The binder covered a broad surface of an L,D-transpeptidase from Chloroflexota, taking in the strand edges near both ends of the target chain, a hydrophobic patch beside a helix, and a neighboring stretch of loop and strand. All structures and changes in binding described here were computed, and none was measured at the bench.

The target sequence: MVKEFIVSTGLPGTPTVQGVFRMWVRVRVQTMSGGNRASGTYYSLPNVEWVQYFYEDYSFHGTYWHNNFGHPMSHGCVNMRNEDAEWLFKWAMPEWDGERDWLRTDDANATLVYIHE

The starting design, an 84-residue minibinder: LRELPEDADLLQSPDRAGARSPGAVSVLIARDPEVRRELLAELRRAFAAEGLAFEPGRPLESRRRRRLLRRVIRRFVRRLRARQ

Predicted structure:
């Protein structure tokens, strides 16, 4: 089956990494923060939903703060509409019970993700 | 429950329909443990045949490695679809 989403990936200076990765940590909702106040790149985004990490702090996640999908927007994450991120989260982890705040999956059991542009 | 080909549940990228679309990504998701093992084994064999090591969880920064990966993935997906 094929499911297609219009997403936003990393900006040219911070491109989304390519390769084969594991979705090793999933988080229902979290505050995402990063950057550096000294360089003016600091950001803090509360209530980011349907987060699935695949490489370091890069993830697929819901995105409420912009509507510019189809264009690069992020610092490396894959920005998805919340409804699309919810679909992917539930589909990729059918064993999620709806109650956990987060789940870490061992390498042997982690869903594989192939990312390319 | 989805009526998908077992464990070929992909986000097919619009790259087949719009290869020039900025922000498009192709996501292959392999949920079935057997499919994951088969894919990894095939990737390791194909990379070794080129004198290269393969390990998931690392960004592929060379064009050669990315091209090889894409070729193997396409072949693997074609085989999965043929199984039905």

Each candidate was made from the best design so far, called the reference, and compared with it.

L69->I, in the binder's second helix, left predicted binding about the same. Leucine lay against the target's G19, V20 and Y114, and isoleucine kept V20 and Y114. Either branching pattern apparently suited this nonpolar spot, and the reference stood.

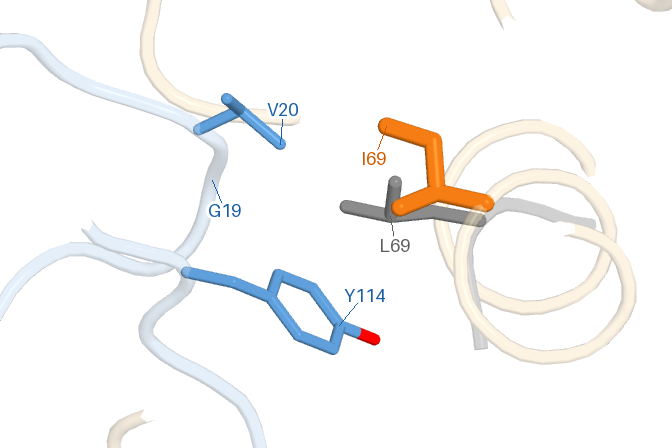
L69->I, with the old side chain gray, the new one orange, and target residues G19, V20 and Y114 blue. Only one of the repeated predictions is pictured each time, with dashes for its possible hydrogen bonds; the text follows the consensus of the predictions, so the two can differ.

The loop replacement P56->V made no appreciable difference in silico. Valine retained proline's contacts with target V20 and R22 and added F21, while the pose shifted and binder L11 drew away from target F5.

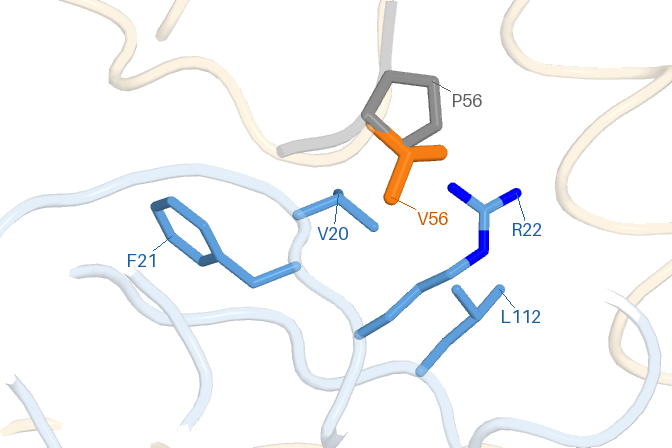
P56->V beside target V20, F21 and R22.

With V25->P, just ahead of the binder's second strand, the candidate was an equivalent predicted binder. Proline stayed against target T9 and also reached I115. Target Y114 exchanged binder L69 for L39 and L43, so gains and losses may have cancelled.

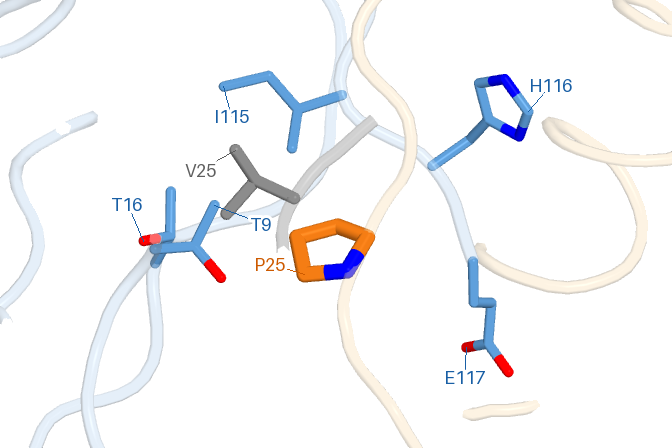
V25->P near target T9 and I115, with the old binder laid onto the new pose.

L28->A + R36->Q performed on a par with the reference in silico and was not retained. Alanine preserved the second strand's backbone pairing and side-chain contact with target Y114. In the first helix, glutamine gave up arginine's hydrogen bonds to the target backbone at A108 to A110, but bonded to R22 and remained against L112.

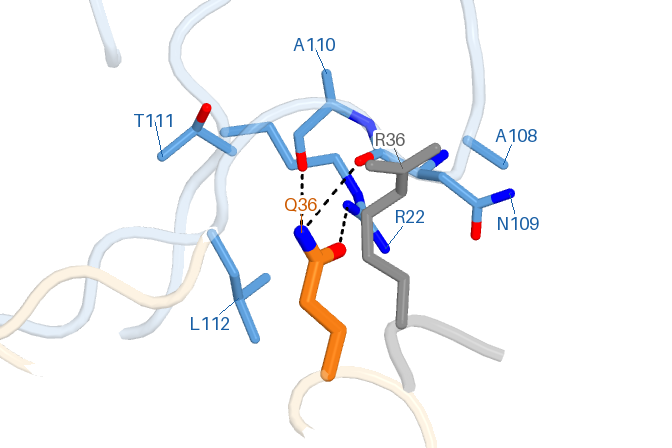
R36->Q with target R22 and A108 to L112.

I73->V, in the second helix, was predicted to strengthen binding and became the reference. Isoleucine had met target Y114, whereas the smaller valine met both Y114 and H116. The pose shifted, bringing binder P5 to target W87 and W91 and pairing the backbone of binder D7 with target M1. The benefit may have come from this reseating as much as from the local contact.

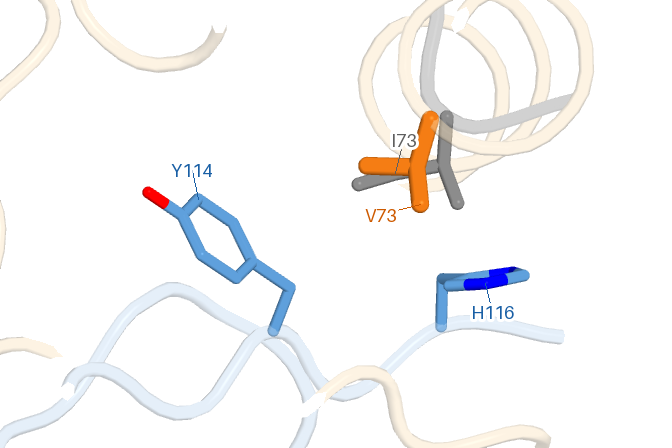
I73->V at target Y114 and H116, with the old binder laid onto the new pose.

Farther along that helix, L80->A was neutral in silico. Leucine had only grazed target V2, and alanine made no lasting contact, suggesting that this side chain contributed little to the interface.

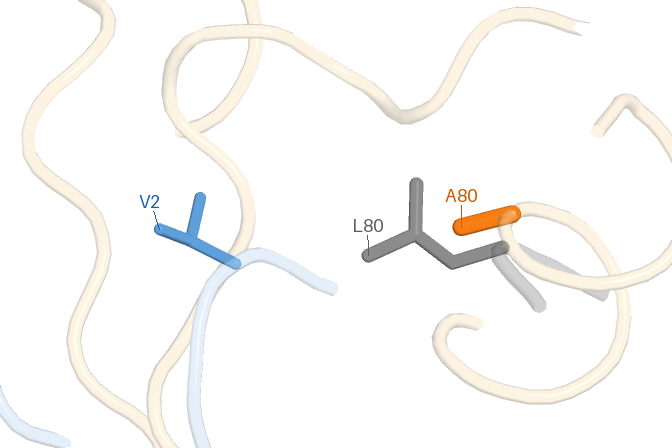
L80->A near target V2.

D15->I + R74->T gave a poorer predicted binder. The loop aspartate had brushed target G70 and H71, and the helical arginine had rested on H116. Neither new residue held a contact, and binder P5 left target M1, W87 and W91. The cost could not be assigned to either replacement alone.

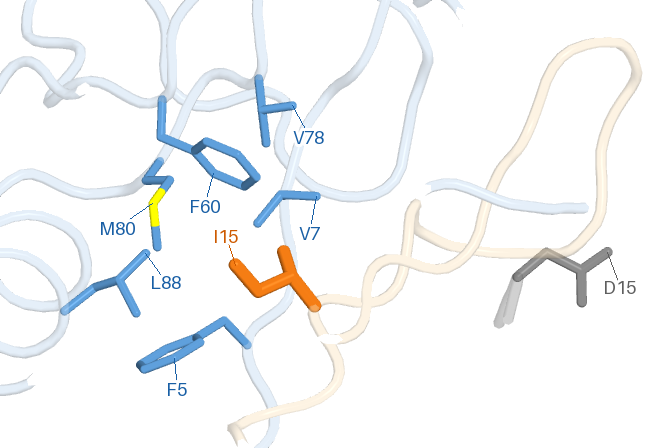
D15->I with target F5, V7, F60 and M80, the old binder laid onto the new pose.

R36->L underperformed severely in silico. Arginine had hydrogen-bonded to the backbone of target A110 and leaned on L112; with leucine, the binder could no longer be placed reliably. Since glutamine had been tolerated, the position probably needed a side chain able to form hydrogen bonds.

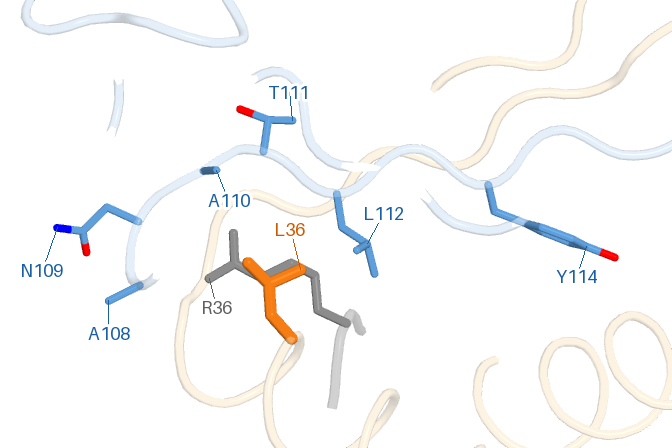
R36->L with target A108 to L112 and Y114.

S13->L + P14->R, in the first strand, outperformed the reference in silico, and both were carried forward. Serine and proline had scarcely reached the target. Leucine now sat among the target's hydrophobic F5, V7, F60 and M80, while arginine formed a salt bridge with E4 and backbone hydrogen bonds with F5 and V7. Proline has no amide hydrogen to donate, so its removal plausibly let the strand pairing extend, although this candidate did not separate the two effects.

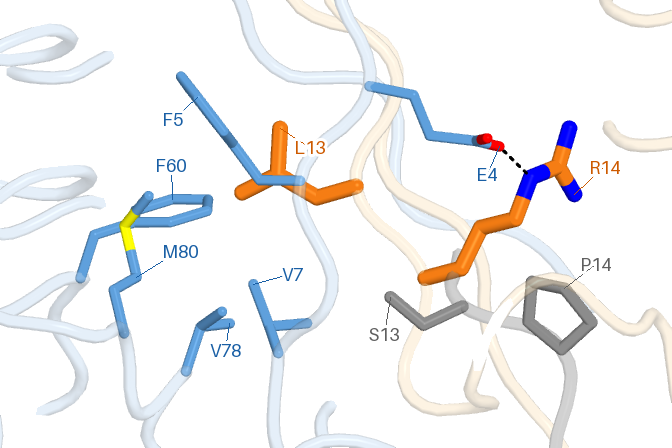
S13->L + P14->R among target E4, F5, V7, F60 and M80, with the old binder laid onto the new pose.

Predicted binding held steady with R31->H, in the loop after the second strand. Histidine lost arginine's hydrogen bond to the backbone of target W91 and traded M93 for A92, but still lay against W91. That bond appeared dispensable.

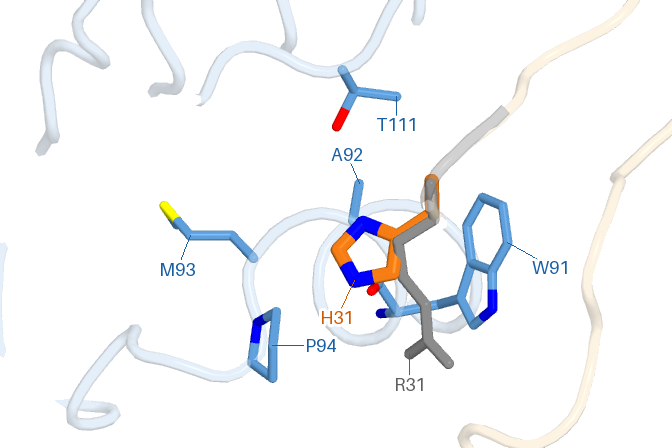
R31->H beside target W91, A92 and M93.

L11->Y + F54->Y was predicted to bind far worse. In the first strand, leucine had nestled among target K3, W87, L88 and W91. Tyrosine hydrogen-bonded to W91 but lost L88, and neighboring binder L10 lost its backbone pairing with target K3. At loop position 54, contact with target V20 faded. A bulky polar ring at position 11 may have pried the strand loose, though both replacements could have contributed.

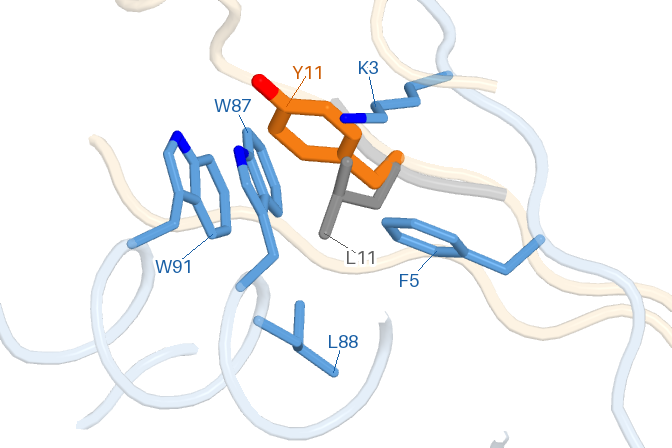
L11->Y among target K3, W87, L88 and W91.

L11->Q + P59->V underperformed in silico. Valine kept the loop's contacts with target V17, F21 and Y55. Glutamine bonded to the backbone of target K3 but lost L88, and binder L10 again came unpaired. This pointed to position 11 as the likelier cause, without isolating it.

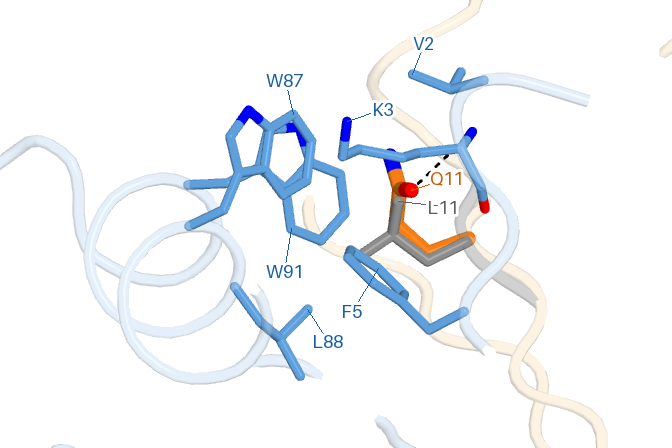
L11->Q among target V2, K3, W87, L88 and W91.

The pair L11->K + P56->E was predicted to weaken binding. Glutamate gained a salt bridge with target R22, but lysine failed to engage L88, and binder L10 once more parted from target V2 and K3. The same losses with tyrosine, glutamine and lysine suggested that a compact hydrocarbon at position 11 helped seat the strand, although each had come with a second replacement.

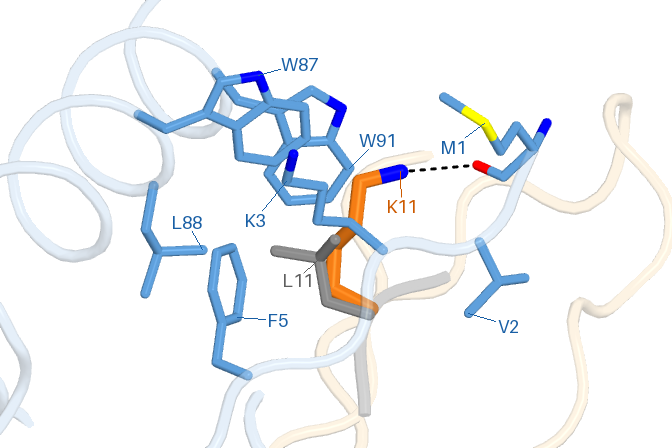
L11->K among target K3, W87, L88 and W91.

L13->A made a poorer predicted binder. Alanine still touched target F5 and V7 but fell short of F60 and M80, and the backbone bond between binder L10 and target K3 disappeared. This single replacement supported a contribution from leucine itself, probably through filling the hydrophobic pocket.

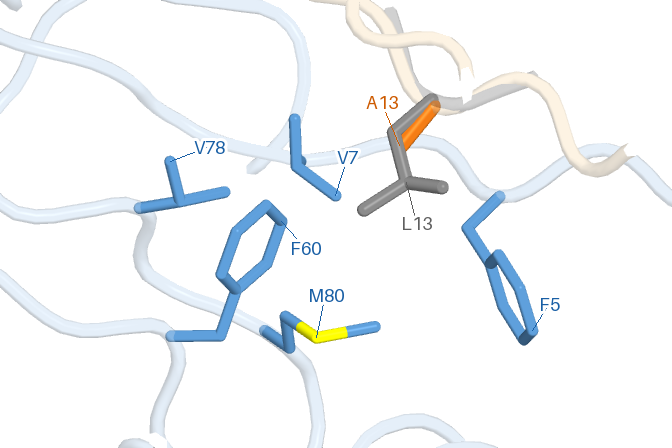
L13->A with target F5, V7, F60 and M80.

With P56->Y, the design was predicted to bind worse. Tyrosine, like proline, met only target V20, while binder L10 lost target V2 and binder V25 lost target Q18 and H116. The local contacts did not explain the result, though valine's earlier neutrality hinted that bulk mattered more than the loss of proline.

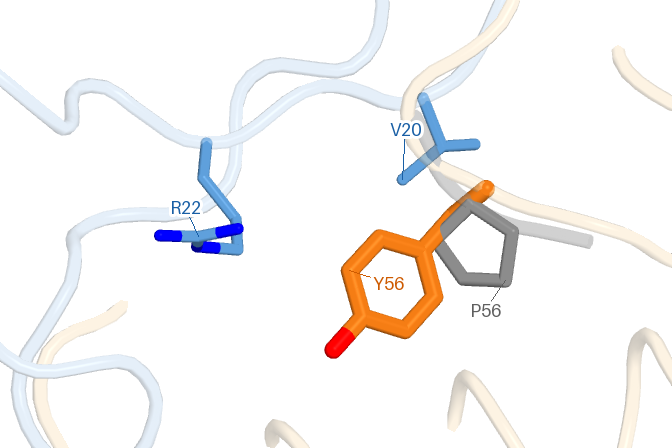
P56->Y beside target V20 and R22.

F54->L, in the same loop, matched the reference in silico. Leucine only skimmed target V20, where phenylalanine had made firm contact. The tolerance of this loosening strengthened the suspicion that position 11 had caused the drop in the double tyrosine candidate.

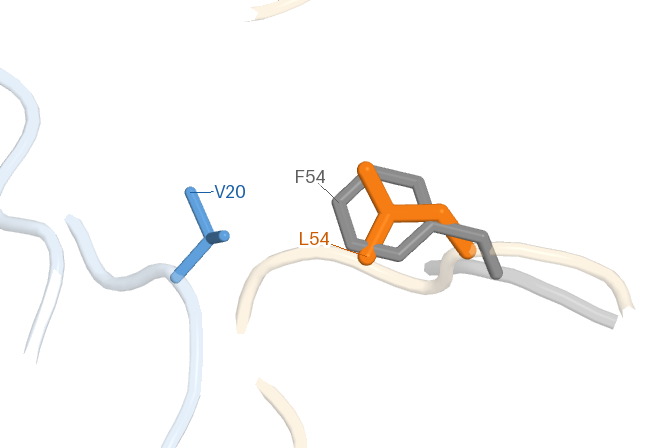
F54->L beside target V20.

R36->Q, this time alone, was predicted to bind better and became the reference. Arginine had bonded to the target backbone at A108 and A110. The shorter glutamine bonded to the backbone of L112 and lay against T111 and L112, while its own backbone bonded to Y114. Binder A30 lost its pairing with target L112, but binder A8 gained target W87. The amide seemed well suited to this strand edge; its earlier neutral showing might have reflected the accompanying L28->A or the different reference.

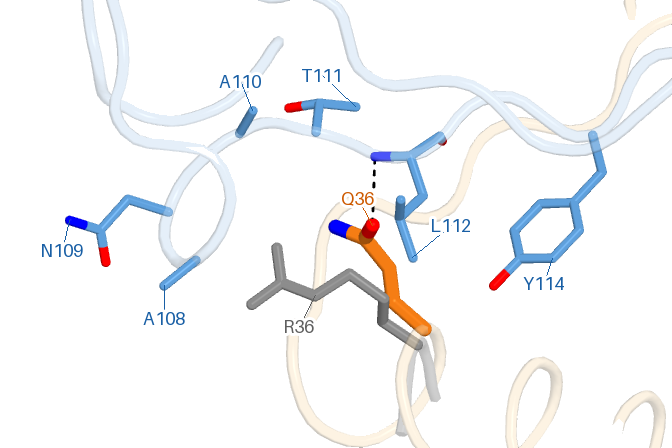
R36->Q with target A108, A110, T111, L112 and Y114.

Q12->E, in the first strand, had little effect on predicted binding. Contact with target V2 and backbone pairing with K3 and F5 both survived. The new charge sat near the target's likewise negative E4, apparently at little cost to a position held largely through its main chain.

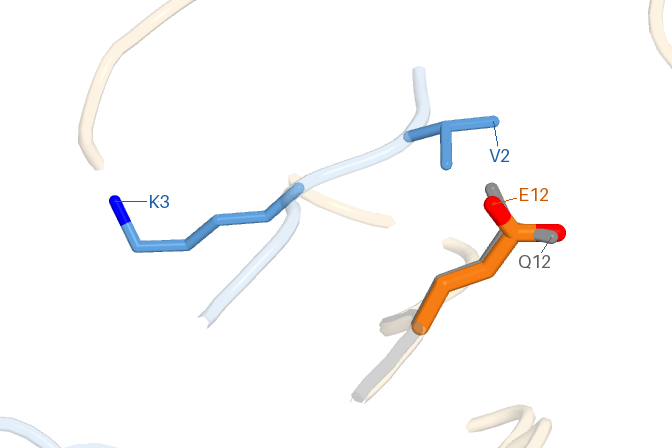
Q12->E alongside target V2 and K3.

I29->L, in the second strand, underperformed the reference in silico. Leucine kept isoleucine's contacts with target L88, W91 and V113 and added M23 and T111, while binder A8 slipped off target W87. These contacts offered no clear explanation, but the preference of β-branched isoleucine for strands may have mattered.

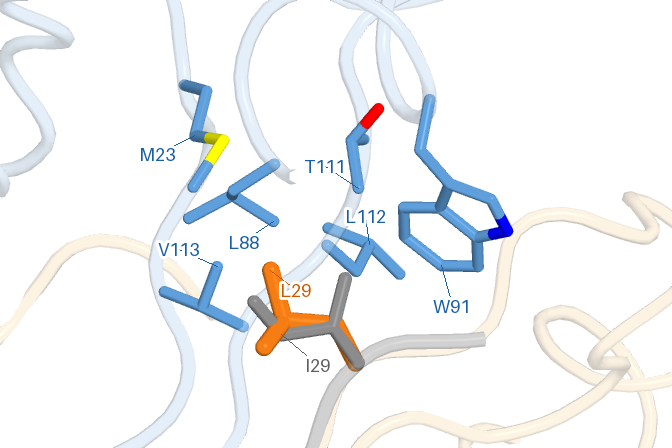
I29->L among target M23, L88, W91, T111 and V113.

The best design overall carried S13->L + P14->R + R36->Q + I73->V. It was a far better predicted binder than the starting design, and its interface was modelled with confidence.

Its sequence: LRELPEDADLLQLRDRAGARSPGAVSVLIARDPEVQRELLAELRRAFAAEGLAFEPGRPLESRRRRRLLRRVVRRFVRRLRARQ

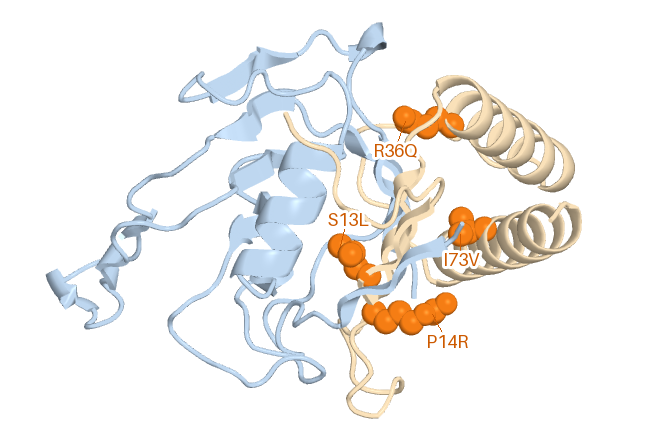
The whole final complex, with the target pale blue, the binder pale orange, and side chains that differ from the start as orange spheres.

The predictions favored a binder that paired its backbone with both target strand edges, using residues 9 to 14 along target M1 to V7, and residues 26 and 28 along target H116 and Y114. Aliphatic side chains anchored these strands: leucine at 13 reaching target F60 and M80, and isoleucine at 29 and probably leucine at 11 against target L88 and W91. Arginine at 14 complemented target E4, though it was never tested alone. Position 36 did best with a hydrogen-bonding glutamine beside target L112, and position 73 with valine against target H116. Binder G57, P59 and L60 completed the interface along target V17 to F21.

The predictions disfavored leucine at binder positions 36 and 29, alanine at 13, a large aromatic ring at 56, the joint removal of D15 and R74 and, most likely, polar or bulky residues at 11. An added hydrogen bond or salt bridge did not rescue candidates that had lost both hydrophobic contact and backbone pairing along the first strand.